# Side-chain substitutions in a minibinder against a YkgJ family protein

The site on this YkgJ family cysteine cluster protein, from a Thermoprotei archaeon, mixes aliphatic and aromatic side chains with charged loops. A binder, here a 63-residue minibinder, must cover nonpolar surface while leaving nearby polar groups paired or solvated. All structures and binding effects described here are computed predictions, not measurements.

Target sequence: MKSVHLLFFIYLRGDLHHLIKVSCKTYKSVFNISHAVEHKGHNYVPWRKVSGWKCVRCGRCCREYLVSVSYSEALMLSLKYSAPIIKIDNKYYLMPRIDGKCPFLTYIGPIAYCKIYYDRPTVCRLYPFYVSKTPTYGRASEAEFEYGDEILYVYVDSLCLGVNKAKNIREVAKFYIHLWSRYTRVS

Starting binder: NVDDLSFEELIALVKEMMENFGFNLDDDDDDDDDDDGKGRHISREEFRDILLRKVKKFLAKLQ

Predicted complex (target, then binder):
Amino acid sequence: MKSVHLLFFIYLRGDLHHLIKVSCKTYKSVFNISHAVEHKGHNYVPWRKVSGWKCVRCGRCCREYLVSVSYSEALMLSLKYSAPIIKIDNKYYLMPRIDGKCPFLTYIGPIAYCKIYYDRPTVCRLYPFYVSKTPTYGRASEAEFEYGDEILYVYVDSLCLGVNKAKNIREVAKFYIHLWSRYTRVS
Amino acid sequence: NVDDLSFEELIALVKEMMENFGFNLDDDDDDDDDDDGKGRHISREEFRDILLRKVKKFLAKLQ
Repeated sequence: MKSVHLLFFIYLRGDLHHLIKVSCKTYKSVFNISHAVEHKGHNYVPWRKVSGWKCVRCGRCCREYLVSVSYSEALMLSLKYSAPIIKIDNKYYLMPRIDGKCPFLTYIGPIAYCKIYYDRPTVCRLYPFYVSKTPTYGRASEAEFEYGDEILYVYVDSLCLGVNKAKNIREVAKFYIHLWSRYTRVS
Repeated sequence: NVDDLSFEELIALVKEMMENFGFNLDDDDDDDDDDDGKGRHISREEFRDILLRKVKKFLAKLQ
């Protein structure tokens, strides 16, 4: 207890940057690229603005984003893969590696692979598509997709490098709506 | 100042605080961020903002 308070007191008095600096120096020589790609977000556009999509295995989404998971996904990944799960405000995430990347990302040359490909979380299986019952990202008429007797709204993250790498947007959007419905419409 | 940390430095700080100082990211004080069910990845910028808010709150409780 007293040694913990002393270390904490040192942190409060500004020695925190020294301790972080020492730790980060050890890892900075490994991570000298990571600063160049740190500030990316999503850029969702209506599906009609995209000619098609196919995965080009660049690994960008695994490098630039964190994976949110459901409770059941968190439990399965923890038990099967010893996945580093972190809980923040009743939400579960894959805790990134110290370099900020997904713990299951690997490369063979320039080609990205996921170590848990067949057990990927739902968000990873649906990326770059976002499907909703409401026009969440606006431009409703351009995002509308008729699916059976209902209207859905489909967006694509234009930052995915696979966007416009094929001319199949209607077919691939329909496939991802079907996949989305399997995950969101229980039984 | 914690706002000057890189993402990697912030991750390292958070891990250190959880291991050695009883830091808990899942506190009950203001957990009502209902951005749930969107089915999307979280950007590094969004995650950084979450972590910084929690770190600042924890440090403020100790002052």

Each mutant is made from, and compared with, the best design so far, called the incumbent.

## E16->D

The predicted outcome for E16->D, relative to the starting design, is a wash. Binder E16, in helix 1, has no persistent target contact to lose. The mutant cannot be placed reliably, so its contacts are uncertain, and E16 stays.

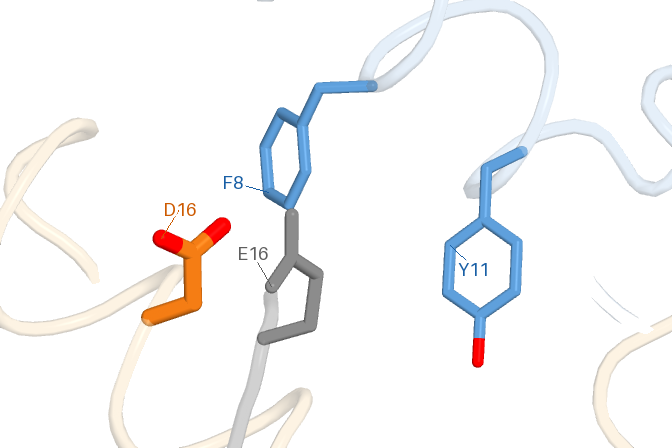
E16->D near target F8 and Y11, with the old side chain gray, the new one orange and target residues blue. Each close-up shows one of several predicted models, with close polar atoms joined by dashes; the description keeps to bonds found in a majority of the models.

## L51->I

For L51->I, the computed call is no difference. Both isomers only graze target I88 from helix 2, consistent with a tolerated exchange of similar hydrophobic groups. L51 is retained.

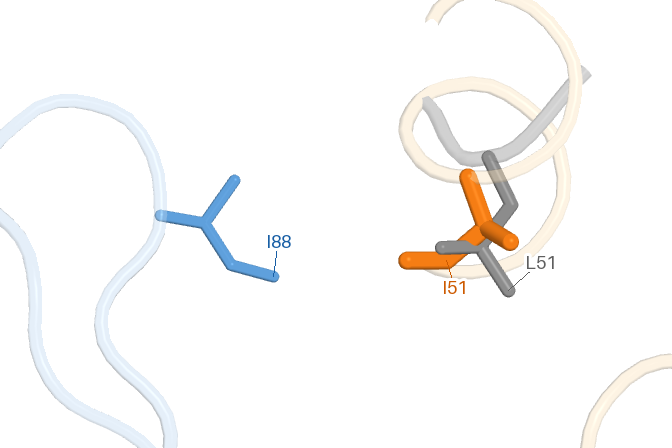
L51->I beside target I88.

## F21->E

The binder bearing F21->E far outperforms the incumbent in the prediction and replaces it. Binder F21 lies against target L7 and F8, whereas glutamate at this loop position finds no lasting partner. A solvated carboxylate may suit the loop better, but the contacts, which are only lost, do not explain the gain.

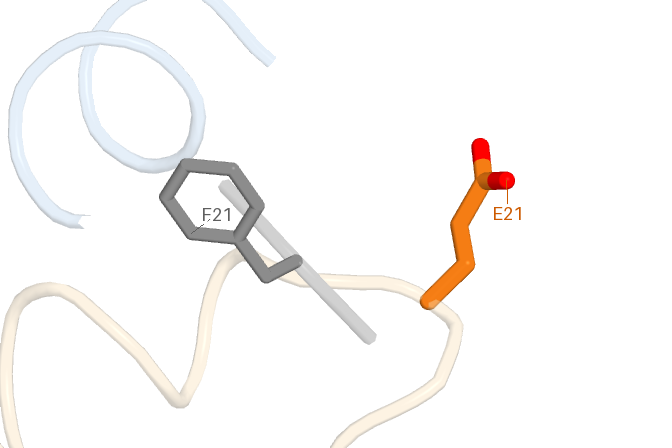
F21->E, with the old binder overlaid on the new pose and no target residue close enough to draw.

## D32->M and F47->L

With D32->M and F47->L, the binder is predicted to stick far worse than the incumbent, and no reliable pose emerges. Binder D32 has no steady partner, but F47 nestles among target L66, I88, Y93 and P96. Leucine may underfill that hydrophobic patch, although the paired change prevents firm attribution. Neither is kept.

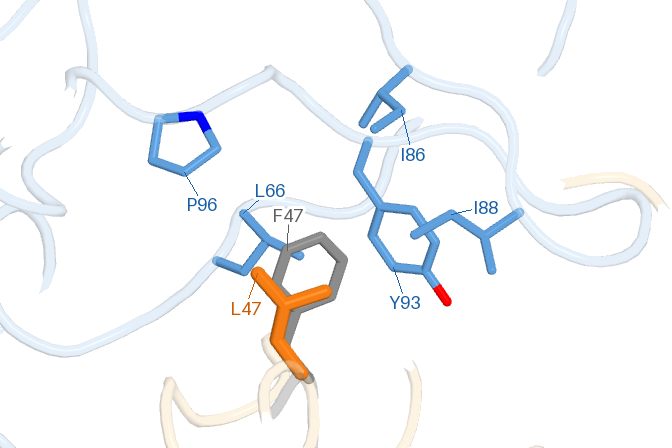
F47->L among target L66, I86, I88, Y93 and P96.

## E16->M and D32->E

The modelled outcome for E16->M with D32->E is a draw. Binder position 16 trades a glancing contact with target L7 for packing against target L16, while position 32 remains unengaged. The added nonpolar contact brings no evident benefit, and the incumbent stands.

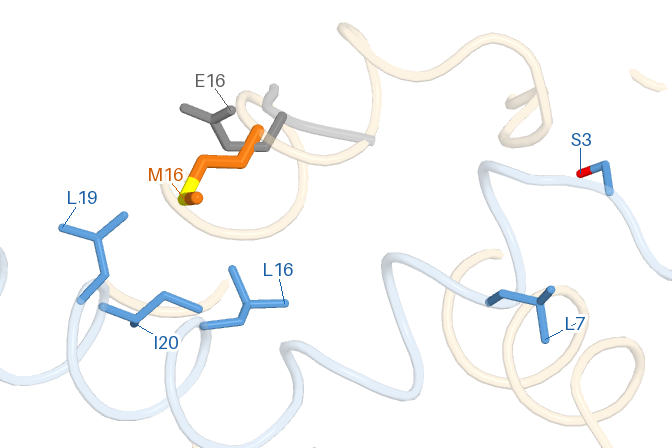
E16->M near target L7, L16, L19 and I20.

## L13->K and E45->F

For L13->K with E45->F, the computed call is far worse, and both are dropped. Binder E45 touches target H39 and K40 and hydrogen-bonds to the latter's backbone, which a phenyl ring cannot do. Binder L13 has no steady target contact, but lysine there could disturb the fold. The mutant's pose is too uncertain to distinguish these explanations.

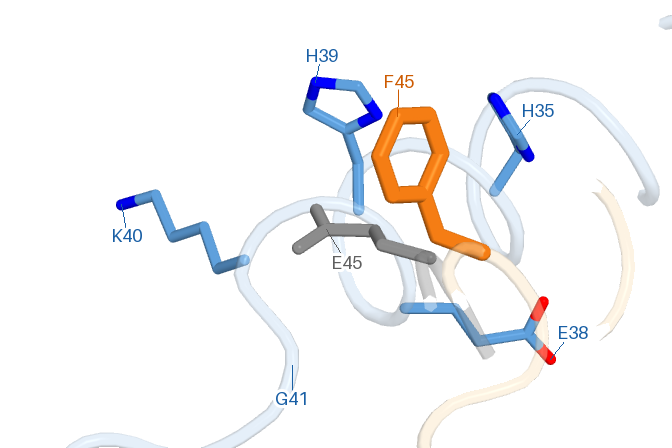
E45->F near target H35, E38, H39, K40 and G41.

## H41->L and S43->T

The mutant bearing H41->L and S43->T is predicted to outperform the incumbent, and both carry forward. Binder L41 keeps histidine's contacts with target Y65, V123 and Y127 but loses V67 and C124. Binder T43 reaches target G41 as well as Y65. The pose shifts, pairing the backbones of binder R40 and target S68. Leucine plausibly suits the largely nonpolar cluster, though neither substitution is tested alone.

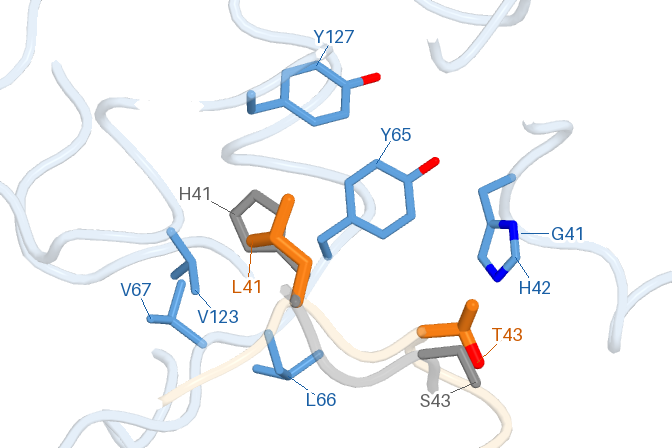
H41->L and S43->T near target G41, Y65, V67, V123 and Y127.

## D49->S

The binder bearing D49->S is expected to stick about as well as the incumbent. Aspartate only brushes target H35, and serine has no persistent partner, suggesting a peripheral position. The pose moves without benefit, so D49 remains.

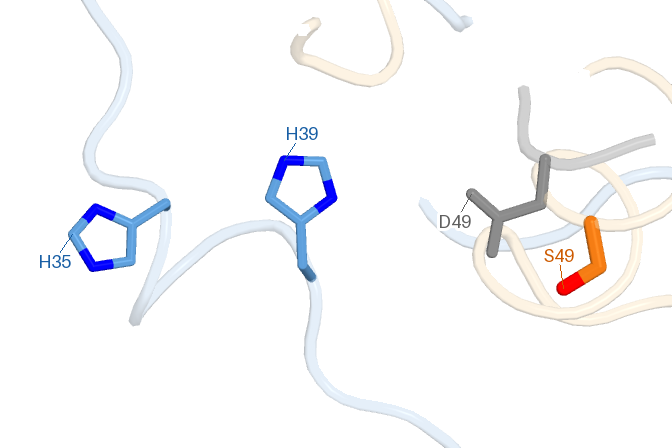
D49->S near target H35 and H39.

## D26->N and K56->L

The predicted outcome for D26->N with K56->L is a loss. Neutralizing binder D26 relieves a like-charge approach to target D89, but removes a salt bridge to target K87 and a hydrogen bond to the target N90 backbone. Binder L56 newly meets target T26, Y27 and V30 in a shifted pose. Either the lost polar bonds or the shift could be responsible, and both substitutions are discarded.

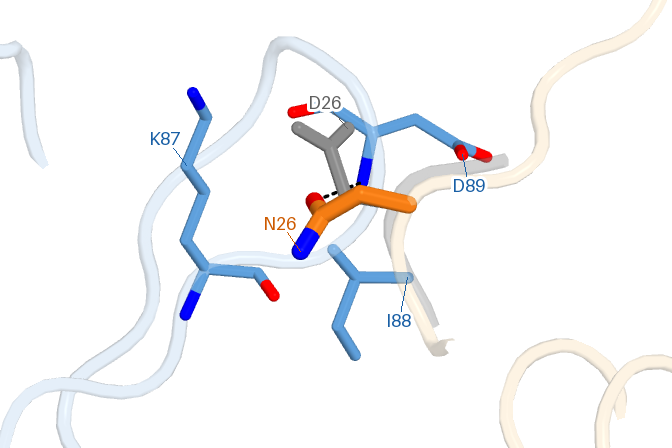
D26->N beside target K87, I88 and D89, with the old binder overlaid on the new pose.

## E9->L and L51->D

For E9->L with L51->D, the computed call is far worse, with no dependable pose. Binder E9 lacks a steady partner, and L51 only skims target I88. Since isoleucine is tolerated at 51, a charge there may disrupt the binder's own hydrophobic packing, although L9 could also contribute. The incumbent stays.

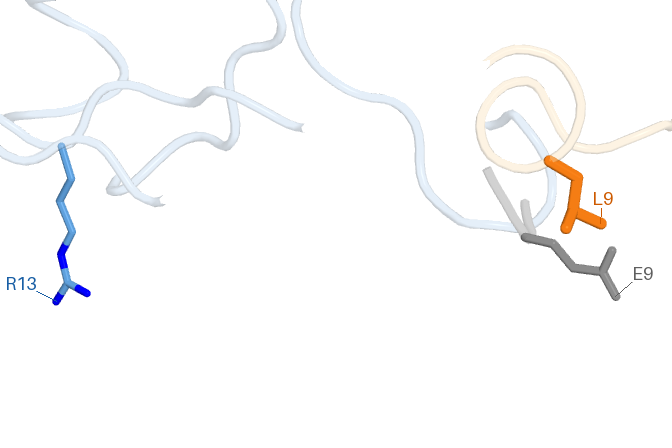
E9->L near target R13.

## E45->R and R48->K

The binder bearing E45->R and R48->K performs like the incumbent in the model and is not adopted. Arginine at binder position 45 removes both a like-charge approach to target E38 and a contact with target H39, effects that may cancel. Neither side chain at binder position 48 engages the target steadily.

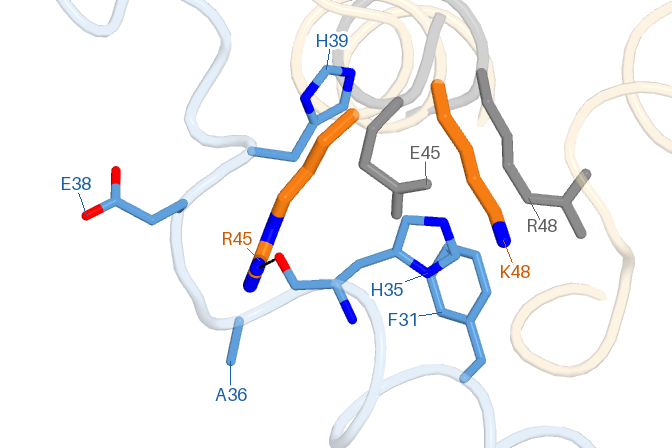
E45->R and R48->K near target F31, H35, E38 and H39.

## A12->Q and K54->Y

With A12->Q and K54->Y, the binder is predicted to hold about as well as the incumbent. Binder Q12 engages target I98 more fully, while position 54 exchanges a salt bridge with target D89 for packing against target I86 and I88. Binder F7 loses contacts as the pose shifts, perhaps offsetting the additions. Neither substitution is retained.

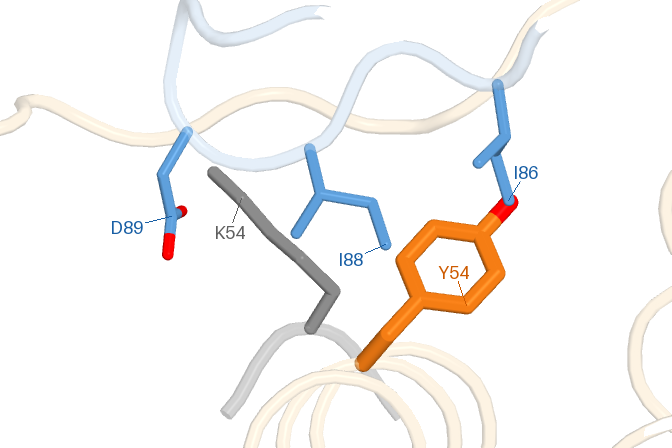
K54->Y beside target I86, I88 and D89.

## K15->Y and I42->L

The predicted outcome for K15->Y with I42->L is a gain, making this mutant the incumbent. Binder Y15 preserves lysine's contact with target M95 and hydrogen bond to the target P96 backbone, and adds target P84 and I98. Binder L42, like isoleucine, pairs its backbone with target L66 and lies against target L66 and Y93. Tyrosine's combination of broad ring and hydrogen-bond donor is an attractive explanation, but its contribution is not isolated.

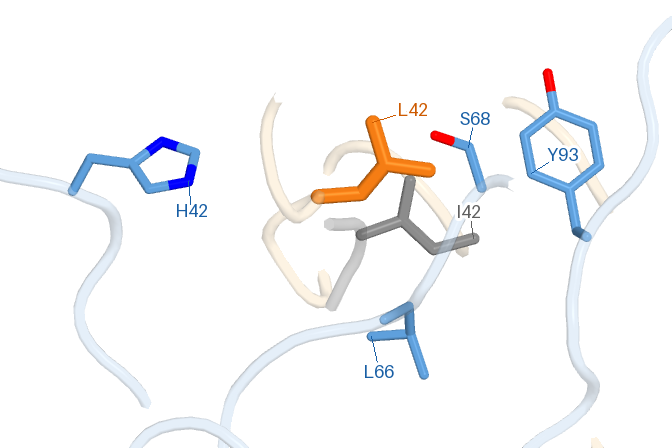
I42->L near target H42, L66, S68 and Y93.

## E21->Y

For E21->Y, the computed call is worse, so glutamate stays. Tyrosine gives this unengaged position a contact with target L6, but the pose shifts and binder I11, Y15 and M18 lose target I98, P84 and M95, respectively. As with the original phenylalanine, an aromatic contact here does not appear to pay.

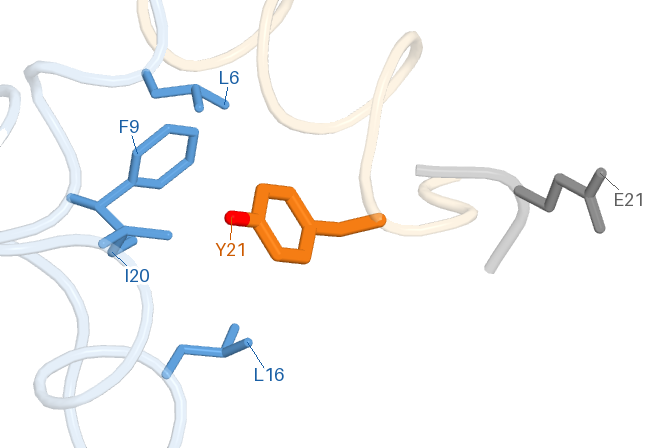
E21->Y near target L6, F9, L16 and I20, with the old binder overlaid on the new pose.

## I11->L and E45->Y

The mutant bearing I11->L and E45->Y is predicted to underperform the incumbent and is set aside. Binder I11 spans target M95, P96 and I98, whereas leucine retains only P96. Binder position 45, previously free, now meets target E38, H39 and K40 through packing and hydrogen bonds. Isoleucine's branching may fit better, or tyrosine may draw the binder into a poorer pose.

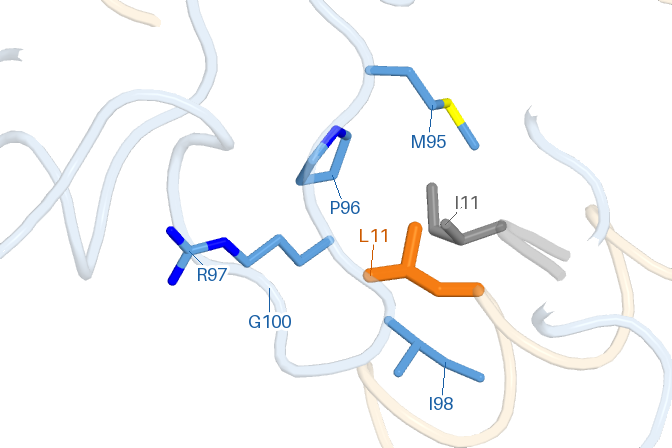
I11->L near target M95, P96, R97, I98 and G100.

## E21->Y and L25->P

With E21->Y and L25->P, the binder is expected to stick about as well as the incumbent, which remains. Both positions acquire contacts, binder Y21 with target F8 and binder P25 with target I86 and I88. Because E21->Y alone is unfavorable, proline appears to compensate, perhaps through this packing or by stiffening the loop.

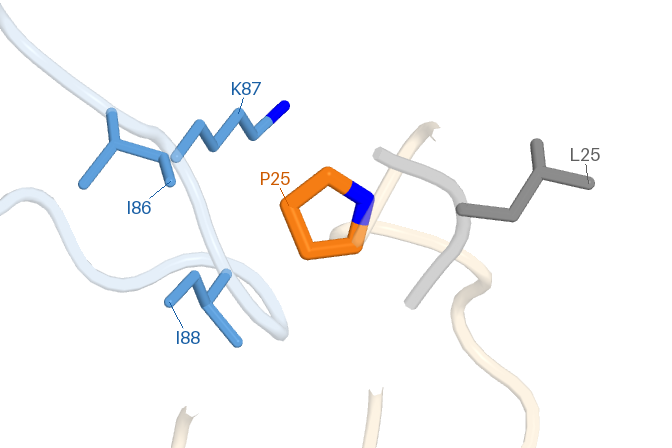
L25->P beside target I86, K87 and I88.

## A12->V and E16->Y

The modelled outcome for A12->V with E16->Y is a loss, and neither is kept. Binder position 12 moves from target Y27 to I98, and position 16 exchanges faint contacts with target V4 and L7 for packing against target L12. Binder I11, V14 and Y15 all lose contacts, suggesting that the added bulk unseats helix 1.

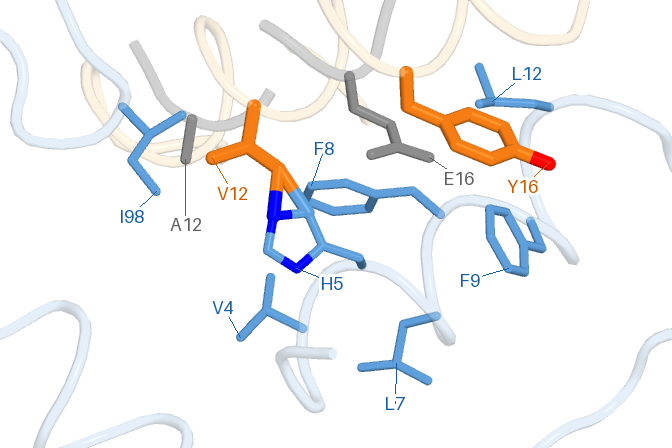
A12->V and E16->Y near target V4, L7, F8, L12 and I98.

## The resulting design and the target's preferences

The best design carries K15->Y, F21->E, H41->L, I42->L and S43->T. It is predicted to bind far better than the starting design, with a confidently modelled interface.

Final binder: NVDDLSFEELIALVYEMMENEGFNLDDDDDDDDDDDGKGRLLTREEFRDILLRKVKKFLAKLQ

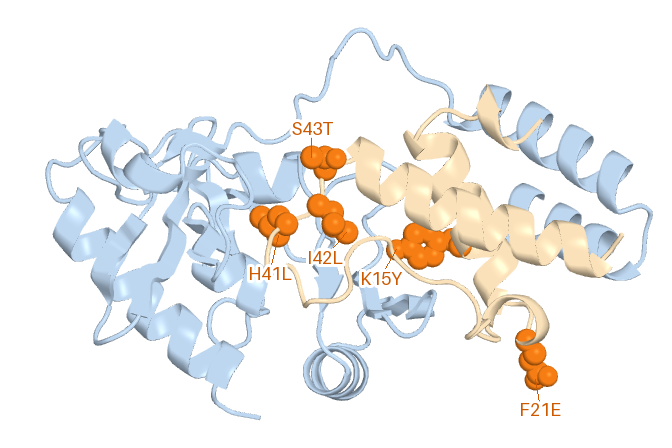
The final complex, with the target pale blue, the binder pale orange and side chains that differ from the start as orange spheres.

The predictions favor hydrophobic coverage of target M95, P96 and I98 by helix 1, with a β-branched I11 and a Y15 that both packs and hydrogen-bonds. They also favor designs with aromatic binder F47 against target L66, Y93, M95 and P96. In the binder loop, aliphatic L41 meets target Y65, V67, V123 and Y127, while L42, next to T43, pairs its backbone with target L66.

Polar groups complete the modelled interface. Acidic binder D26 hydrogen-bonds to the target backbone at D89 and N90, and binder R53 and K57 form salt bridges with target D89. Binder R40 hydrogen-bonds to target H42 and Y137, and binder R44 to target H39.

The clearest single preference is for glutamate over an aromatic residue at binder position 21. More tentatively, since the evidence comes from paired substitutions, the predictions disfavor shrinking binder F47, charging L13 or L51, neutralizing D26, or placing an aromatic at position 45. They also disfavor new peripheral contacts that come at the expense of helix 1 packing.